User: How does this minibinder start out on its target, a histidine kinase from Fusobacterium mortiferum?

Target: MLKGSGYMKELLSQVGNFQVFLDILLDVIELEAREEFQKVFSIESIRDLVKRRIRDFKRKFGNEYRWVNVRVLYDESLSTNEVILCFKEINDEKKQQLEHIELLKDSLNTMEKNMESRNIFFSNMSHDMRTPLNGIIGLSELAKSHINNPNEVARYLEKINSSSK

Starting binder: SLLDLSEEEYELEDKALKKLARKLKKAKENGEDSPETIDKIFDEFVRQNPSFANILLFLIRNAENGDATVYFSDSDDEEEEQ

In silico complex, binder last:
């Protein structure tokens, strides 16, 4: 490994301004996560006394990114303007756990969408059956009202039979 | 969403970080809060809590004025200066 981490430590130790520090640190955060990182670690957000907050970001190590857990900690032992930021590398086991959780969330969302589609299908099928059922009920009432006319009764019964197909 | 740690893991990390915060407070109260002393406190914290690897710790002491003390752990420092 080259002496790149010693250079980074020296550069960061010379920074007395938090916003400049964030800008330098941002260069090691993956592109897709930079906007969220700036929102979470803005000066305004830190003033709000953030409870334990975990964000999983990829941080550059040489030519590759690795998962880093970022925590913002407040404690009663610190003054209201003091907070500890902790960037902790996630080992491969926890990285796989995080990826597994994301896959489970995607699977659950897909199952929910499939259940919704199935429920819509059954609802449409139930509605599509109501019209012929109402027709059968109406033809049965007509047959009852014409009980003394066998030709009409037979006619209504035949219409019921054809409607049930 | 974020990695969900077990309640036991969160409690252990919180306990360790609260001890770190108390040491930082005592250093401030004693007037011994130079960047070099803060670095030694963070070095001891990492040594006592090896589950924190490749850490960057940042103590912000006046966000409006931008005052900051930064510690960077270099676990691969055999051929690099700390």
């Amino acid at each position: 490994m080259l002496k790149g981490s010693g250079y980074m430590k020296e550069l960061l130790s010379q920074v007395g301004n938090f916003q400049v520090f964030l800008d330098i640190l941002l260069d090691v955060i993956e592109l897709e996560a930079r906007e969220e990182f700036q929102k979470v670690f803005s000066i305004e957000s830190i003033r709000d006394l953030v409870k334990r907050r975990i964000r999983d970001f990829k941080r550059k190590f040489g030519n590759e990114y690795r998962w880093v857990n970022v925590r913002v900690l407040y404690d009663e032992s610190l003054s209201t303007n003091e907070v500890i930021l902790c960037f902790k590398e996630i080992n491969d086991e926890k990285k796989q756990q995080l990826e597994h959780i994301e896959l489970l969330k995607d699977s659950l969302n897909t199952m929910e969408k499939n259940m919704e589609s199935r429920n819509i299908f059954f609802s449409n099928m139930s509605h599509d059956m109501r019209t012929p059922l109402n027709g059968i009920i109406g033809l049965s009432e007509l047959a009852k009202s014409h009980i003394n006319n066998p030709n009409e009764v037979a006619r209504y019964l035949e219409k019921i039979n054809s409607s049930s197909k | 969403s974020l990695l969900d740690l077990s309640e036991e893991e969160y409690e252990l990390e919180d306990k360790a970080l609260k001890k770190l915060a108390r040491k930082l407070k005592k250093a401030k109260e004693n007037g011994e809060d130079s960047p070099e002393t803060i670095d030694k406190i963070f070095d001891e914290f990492v040594r006592q809590n090896p589950s924190f690897a490749n850490i960057l710790l940042f103590l912000i002491r006046n966000a409006e004025n931008g005052d900051a003390t930064v510690y960077f752990s270099d676990s691969d420092d055999e051929e690099e200066e700390q």

Model: The binder's first strand pairs with the target strand running from Val83 to Phe87, with binder Phe58 and Ile60 against hydrophobic side chains. Its first helix lies across target Leu73 and Ile84 and forms salt bridges with target Arg71, Lys88 and Glu82. All structures and binding effects here are computed, not measured.

User: The first trial is K18V. Binder Lys18 only grazes target Asp75. What happens?

Model: The modelled interface improves, and this becomes the current lead. Val18 packs against target Asp75, and the pose shifts, bringing binder Asp14 onto target Leu73. A compact side chain may let the helix settle better.

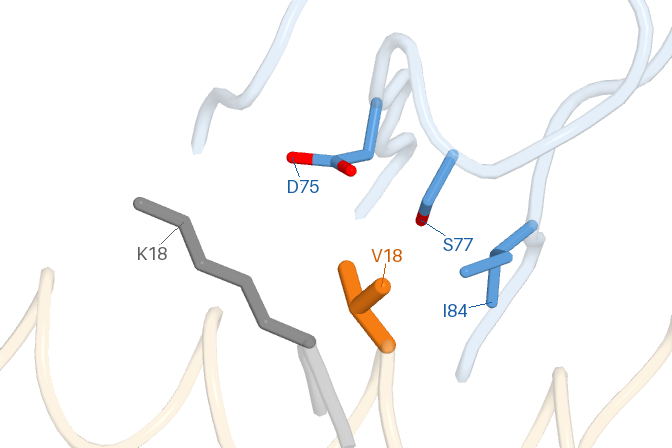
K18V near target Asp75, Ser77 and Ile84, with the old side chain gray, the new one orange and target residues blue. Here and below, any dashes link polar atoms that lie close in one sampled model; the discussion ignores those that don't recur across predictions.

User: What about L56Y? Binder Leu56 packs against target Phe87 and shares a backbone hydrogen bond with it.

Model: It is predicted to be harmless, and the lead stays. Tyr56 keeps both contacts, so there seems to be room for a ring.

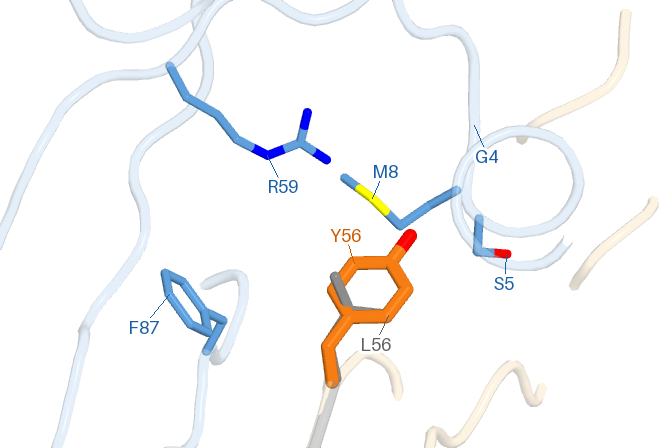
L56Y beside target Arg59 and Phe87.

User: And L17R, where the binder's leucine rests on target Leu73 and Cys86?

Model: That variant is less likely to bind, by the model, and has no reliable pose. A charge is probably costly on this hydrophobic patch.

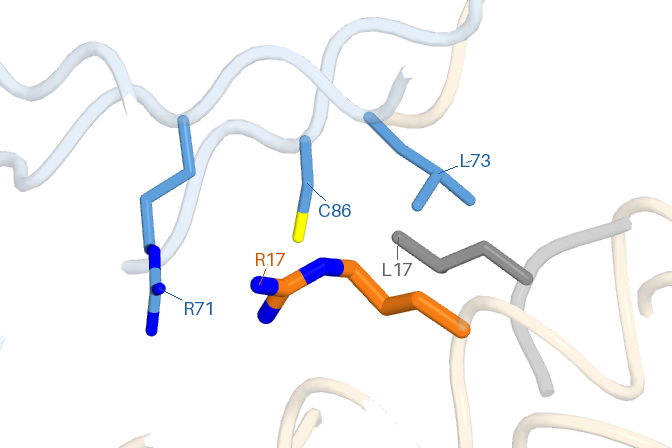
L17R with target Arg71, Leu73 and Cys86.

User: Binder Arg61 forms a salt bridge with target Glu82. How does R61Q fare?

Model: The modelled interface holds steady, so the lead stands. Gln61 packs against target Glu82 and hydrogen-bonds to it, suggesting that a neutral polar partner suffices.

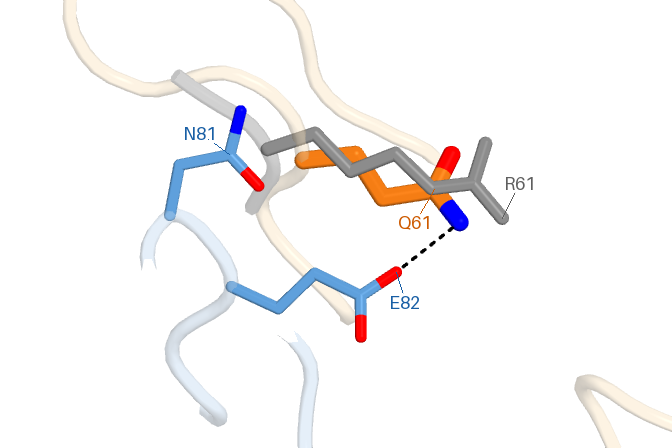
R61Q near target Asn81 and Glu82.

User: What does E13I + V18E do? Binder Glu13 pairs with target Arg71 and Lys88, and Val18 touches target Asp75.

Model: The pair is predicted to be very harmful, and no dependable pose emerges. Removing salt bridges and putting an acid near target Asp75 could both hurt, but their effects cannot be separated.

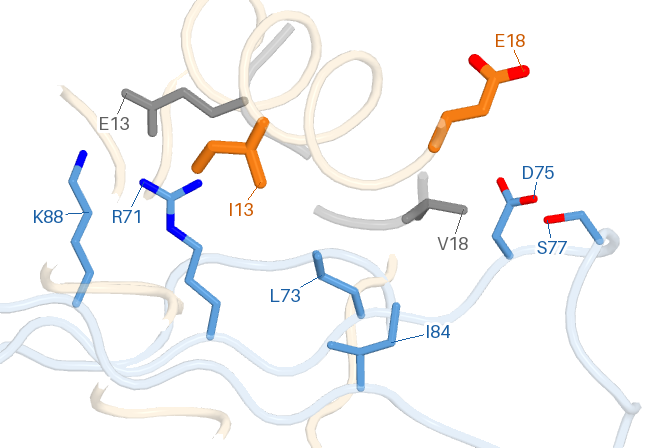
E13I + V18E laid onto the earlier pose, near target Arg71, Asp75 and Lys88.

User: How about D14W? Binder Asp14 bridges to target Arg71 and packs on Leu73.

Model: The modelled interface deteriorates. Trp14 still touches target Leu73, but the salt bridge goes, and in the shifted pose binder Leu17 leaves Leu73. Both bulk and lost charge may matter.

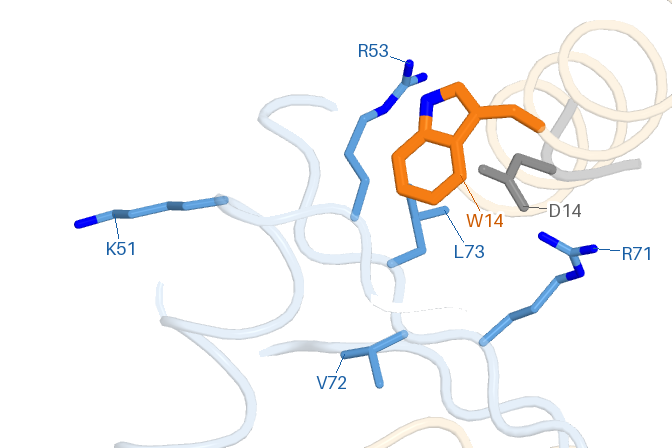
D14W beside target Arg71 and Leu73.

User: Take L17A + I55M. Binder Leu17 covers target Leu73 and Cys86, while Ile55 lies against target Lys88.

Model: By the model, this design is less likely to bind. Ala17 hardly reaches target Leu73, and Met55 only brushes target Cys86 and Phe87. Thinner packing is the likely cause, at either site or both.

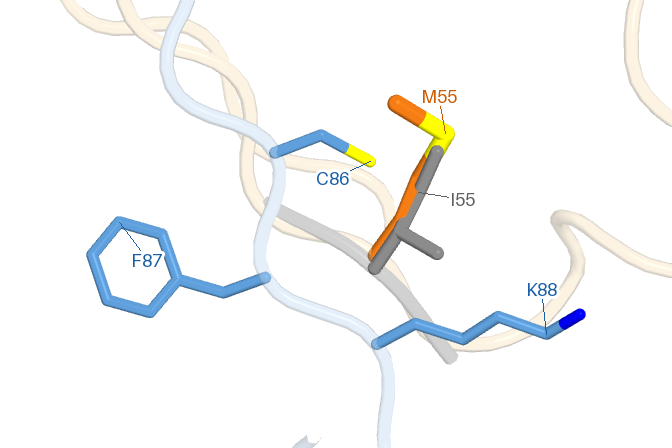
I55M with target Cys86, Phe87 and Lys88.

User: And E13M + R61P? Binder Glu13 has salt bridges to target Arg71 and Lys88, and Arg61 has one to target Glu82.

Model: Together they are predicted to be harmful. Met13 packs on target Arg71 and Pro61 on target Glu82, but the bridges vanish and the pose moves. Since glutamine is tolerated at 61, I suspect the lost acid or proline's constrained backbone.

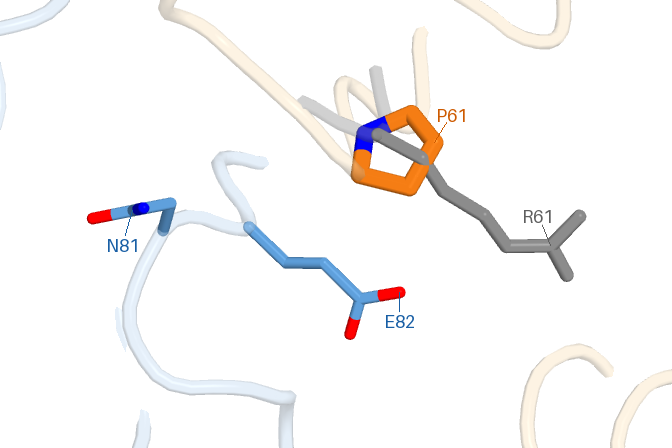
R61P near target Asn81 and Glu82.

User: What of L56P, at the binder leucine that pairs with target Phe87?

Model: The modelled interface deteriorates. Pro56 retains the packing and a backbone hydrogen bond, yet the pose shifts and binder Leu17 loses target Cys86. Proline, lacking a backbone NH, may distort the strand.

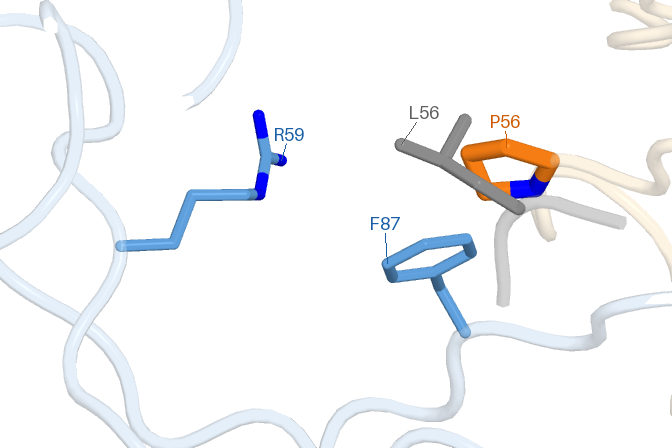
L56P beside target Arg59 and Phe87.

User: Binder Leu57 packs against target Ile84 and Cys86. What comes of L57I?

Model: The design is far more likely to bind, by the model, and becomes the current lead. Ile57 touches only target Ile84, while binder Glu7 gains salt bridges to target Lys51 and Arg52, and binder Tyr10 reaches Arg52. The local contacts don't explain such a gain, though isoleucine's preference for strands may help position the binder.

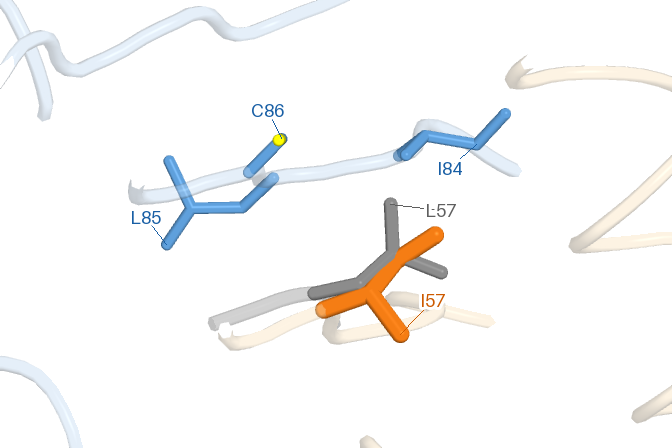
L57I with target Ile84, Leu85 and Cys86.

User: And L59V? Binder Leu59 has only faint contact with target Glu82, Val83 and Ile84.

Model: Here the modelled interface deteriorates sharply. Val59 packs on target Phe21 and Leu85 and bonds to the Leu85 backbone, a role binder Phe58 holds in the starting design. The strand may have slipped out of register, and the binder helix loses its salt bridges to target Lys51.

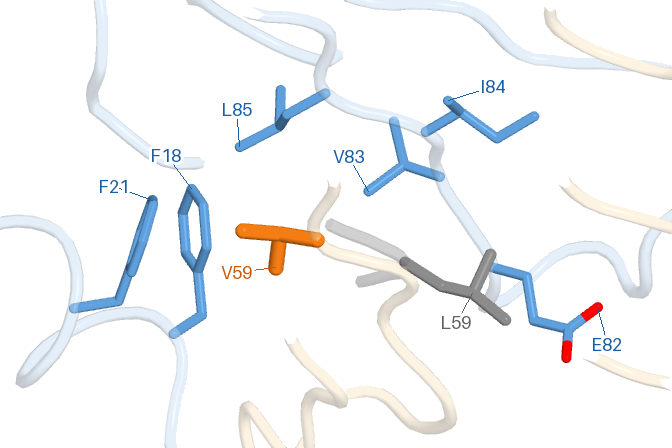
L59V with target Phe21, Ile84 and Leu85.

User: What does Y10R do? Binder Tyr10 lies against target Arg52, Ile54 and Arg71.

Model: The mutation is predicted to be harmful. Arg10 sits close to both target arginines, where like charges probably repel, and binder Glu7 and Glu13 each lose a salt bridge.

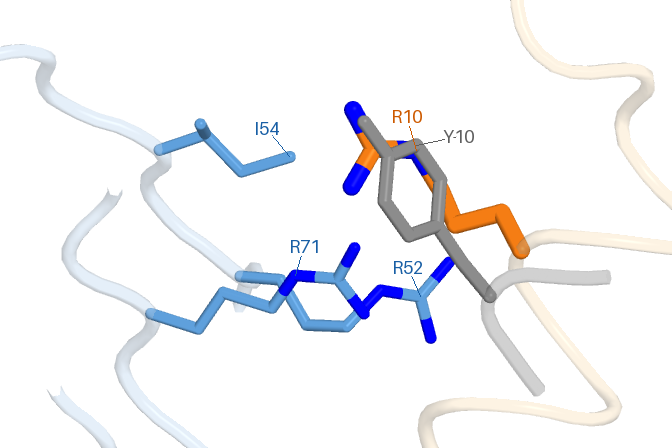
Y10R among target Arg52, Ile54 and Arg71.

User: Consider L56I + E80A. Binder Leu56 rests on target Phe87, and Glu80 skims target Lys3 and Ser5.

Model: The model makes this variant less likely to bind. Ile56 keeps the backbone bond to target Phe87 but not the packing, Ala80 has no lasting contact, and binder Glu7 leaves target Lys51 and Arg52. Either mutation could be responsible.

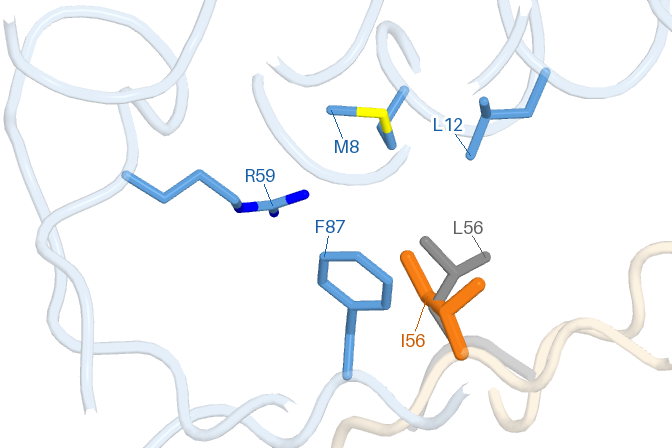
L56I near target Leu12, Arg59 and Phe87.

User: And L56V alone, replacing that same leucine on target Phe87?

Model: It is predicted to be harmful. Like isoleucine, Val56 keeps the backbone bond without the packing, and binder Glu7 loses the same bridges. Side chains that branch next to the backbone seem to fit poorly here.

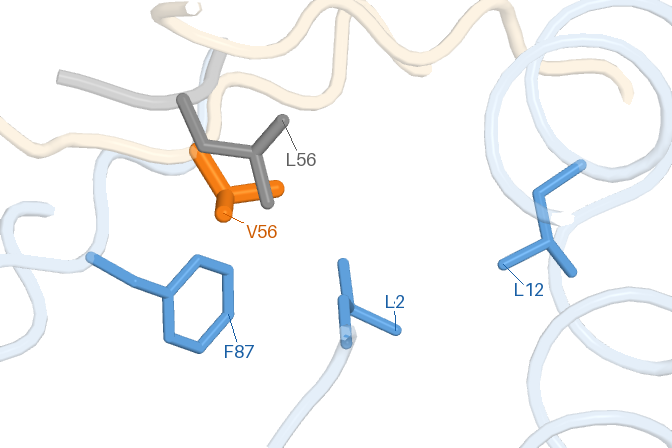
L56V near target Leu12 and Phe87.

User: Binder Ala68 makes a backbone hydrogen bond with target Gly16. What about A68I?

Model: The modelled interface is essentially unchanged, and the lead stays. Ile68 packs on target Phe18 and Phe21, but the Gly16 bond goes, as does one from binder Ala63 to target Asn81. Gains and losses may cancel.

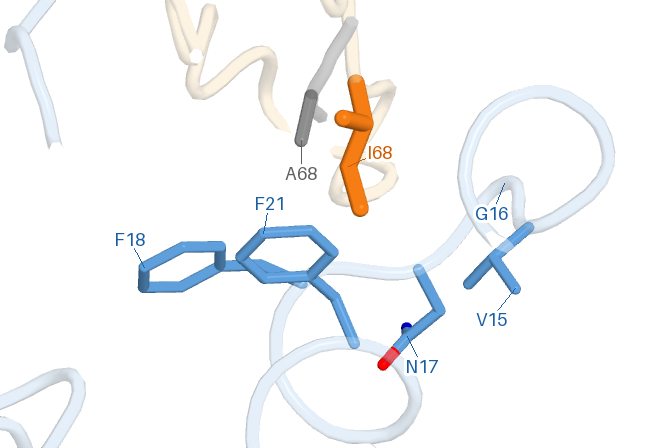
A68I with target Gly16, Phe18 and Phe21.

User: How does L17V fare? In the current lead, binder Leu17 touches target Arg71, Leu73 and Cys86.

Model: Binding becomes less likely, by the model. Val17 keeps target Leu73 and Cys86 but misses Arg71, and the helix loses its bridges to target Lys51. Leucine's reach and helix preference both plausibly count.

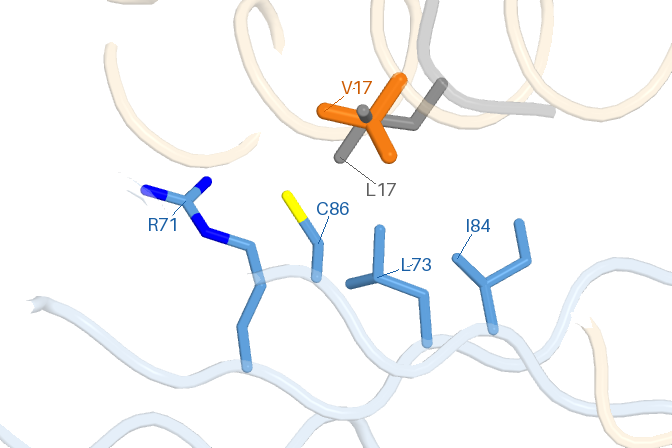
L17V with target Arg71, Leu73 and Cys86.

User: What about L2I + L56E? Binder Leu2 has no stable contact, and Leu56 packs and pairs with target Phe87.

Model: The combination is predicted to be helpful and becomes the current lead. Ile2 packs on target Glu93, while Glu56 keeps both Phe87 contacts and adds a salt bridge to target Arg59. That bridge is a plausible reason, though neither mutation appears alone.

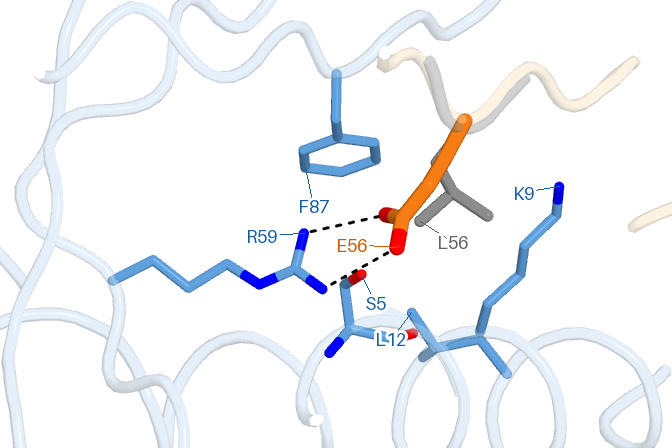
L56E beside target Arg59 and Phe87.

User: And D74E? Binder Asp74 just brushes target Lys9.

Model: It is predicted to be harmless, leaving the lead as it is. Glu74 holds no consistent target contact, so this loop position probably contributes little.

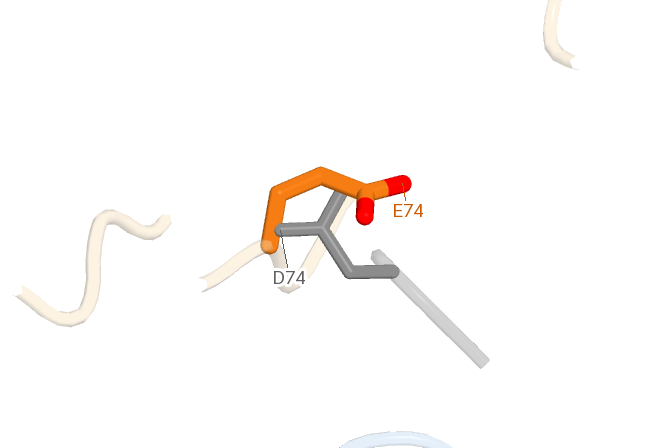
D74E, with the old binder laid onto the new pose and no target residue close enough to draw.

User: Which design is best overall?

Model: The one carrying L2I + K18V + L56E + L57I. By the model, it is far more likely to bind than the starting design, and its interface is confidently predicted.

Final binder: SILDLSEEEYELEDKALVKLARKLKKAKENGEDSPETIDKIFDEFVRQNPSFANIEIFLIRNAENGDATVYFSDSDDEEEEQ

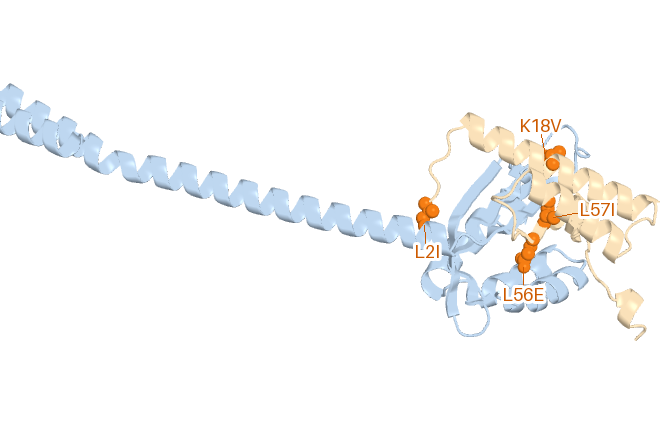
The final complex, with the target pale blue, the binder pale orange and the changed side chains as orange spheres.

User: So what does this target want from a binder?

Model: The predictions favor a strand paired with target Asn81 to Glu89, with binder Phe58, Ile60 and Val70 covering target Phe18 and Phe21 between them. Along that strand they favor isoleucine at 57, leucine at 59 and a polar partner for target Glu82 at 61. Position 56 suits a side chain that reaches target Phe87, with glutamate also engaging Arg59.

On the binder helix, they favor leucine at 17 against target Leu73 and Cys86, valine at 18 and tyrosine at 10. Acids at 7, 11, 13 and 14 complement target Lys51, Arg52 and Arg71.

They disfavor arginine at binder positions 10 and 17, smaller side chains at 17, tryptophan at 14, valine at 59, and proline or valine at 56. Replacing binder Glu13 with a hydrophobic residue also looks risky, although that evidence comes only from paired mutations.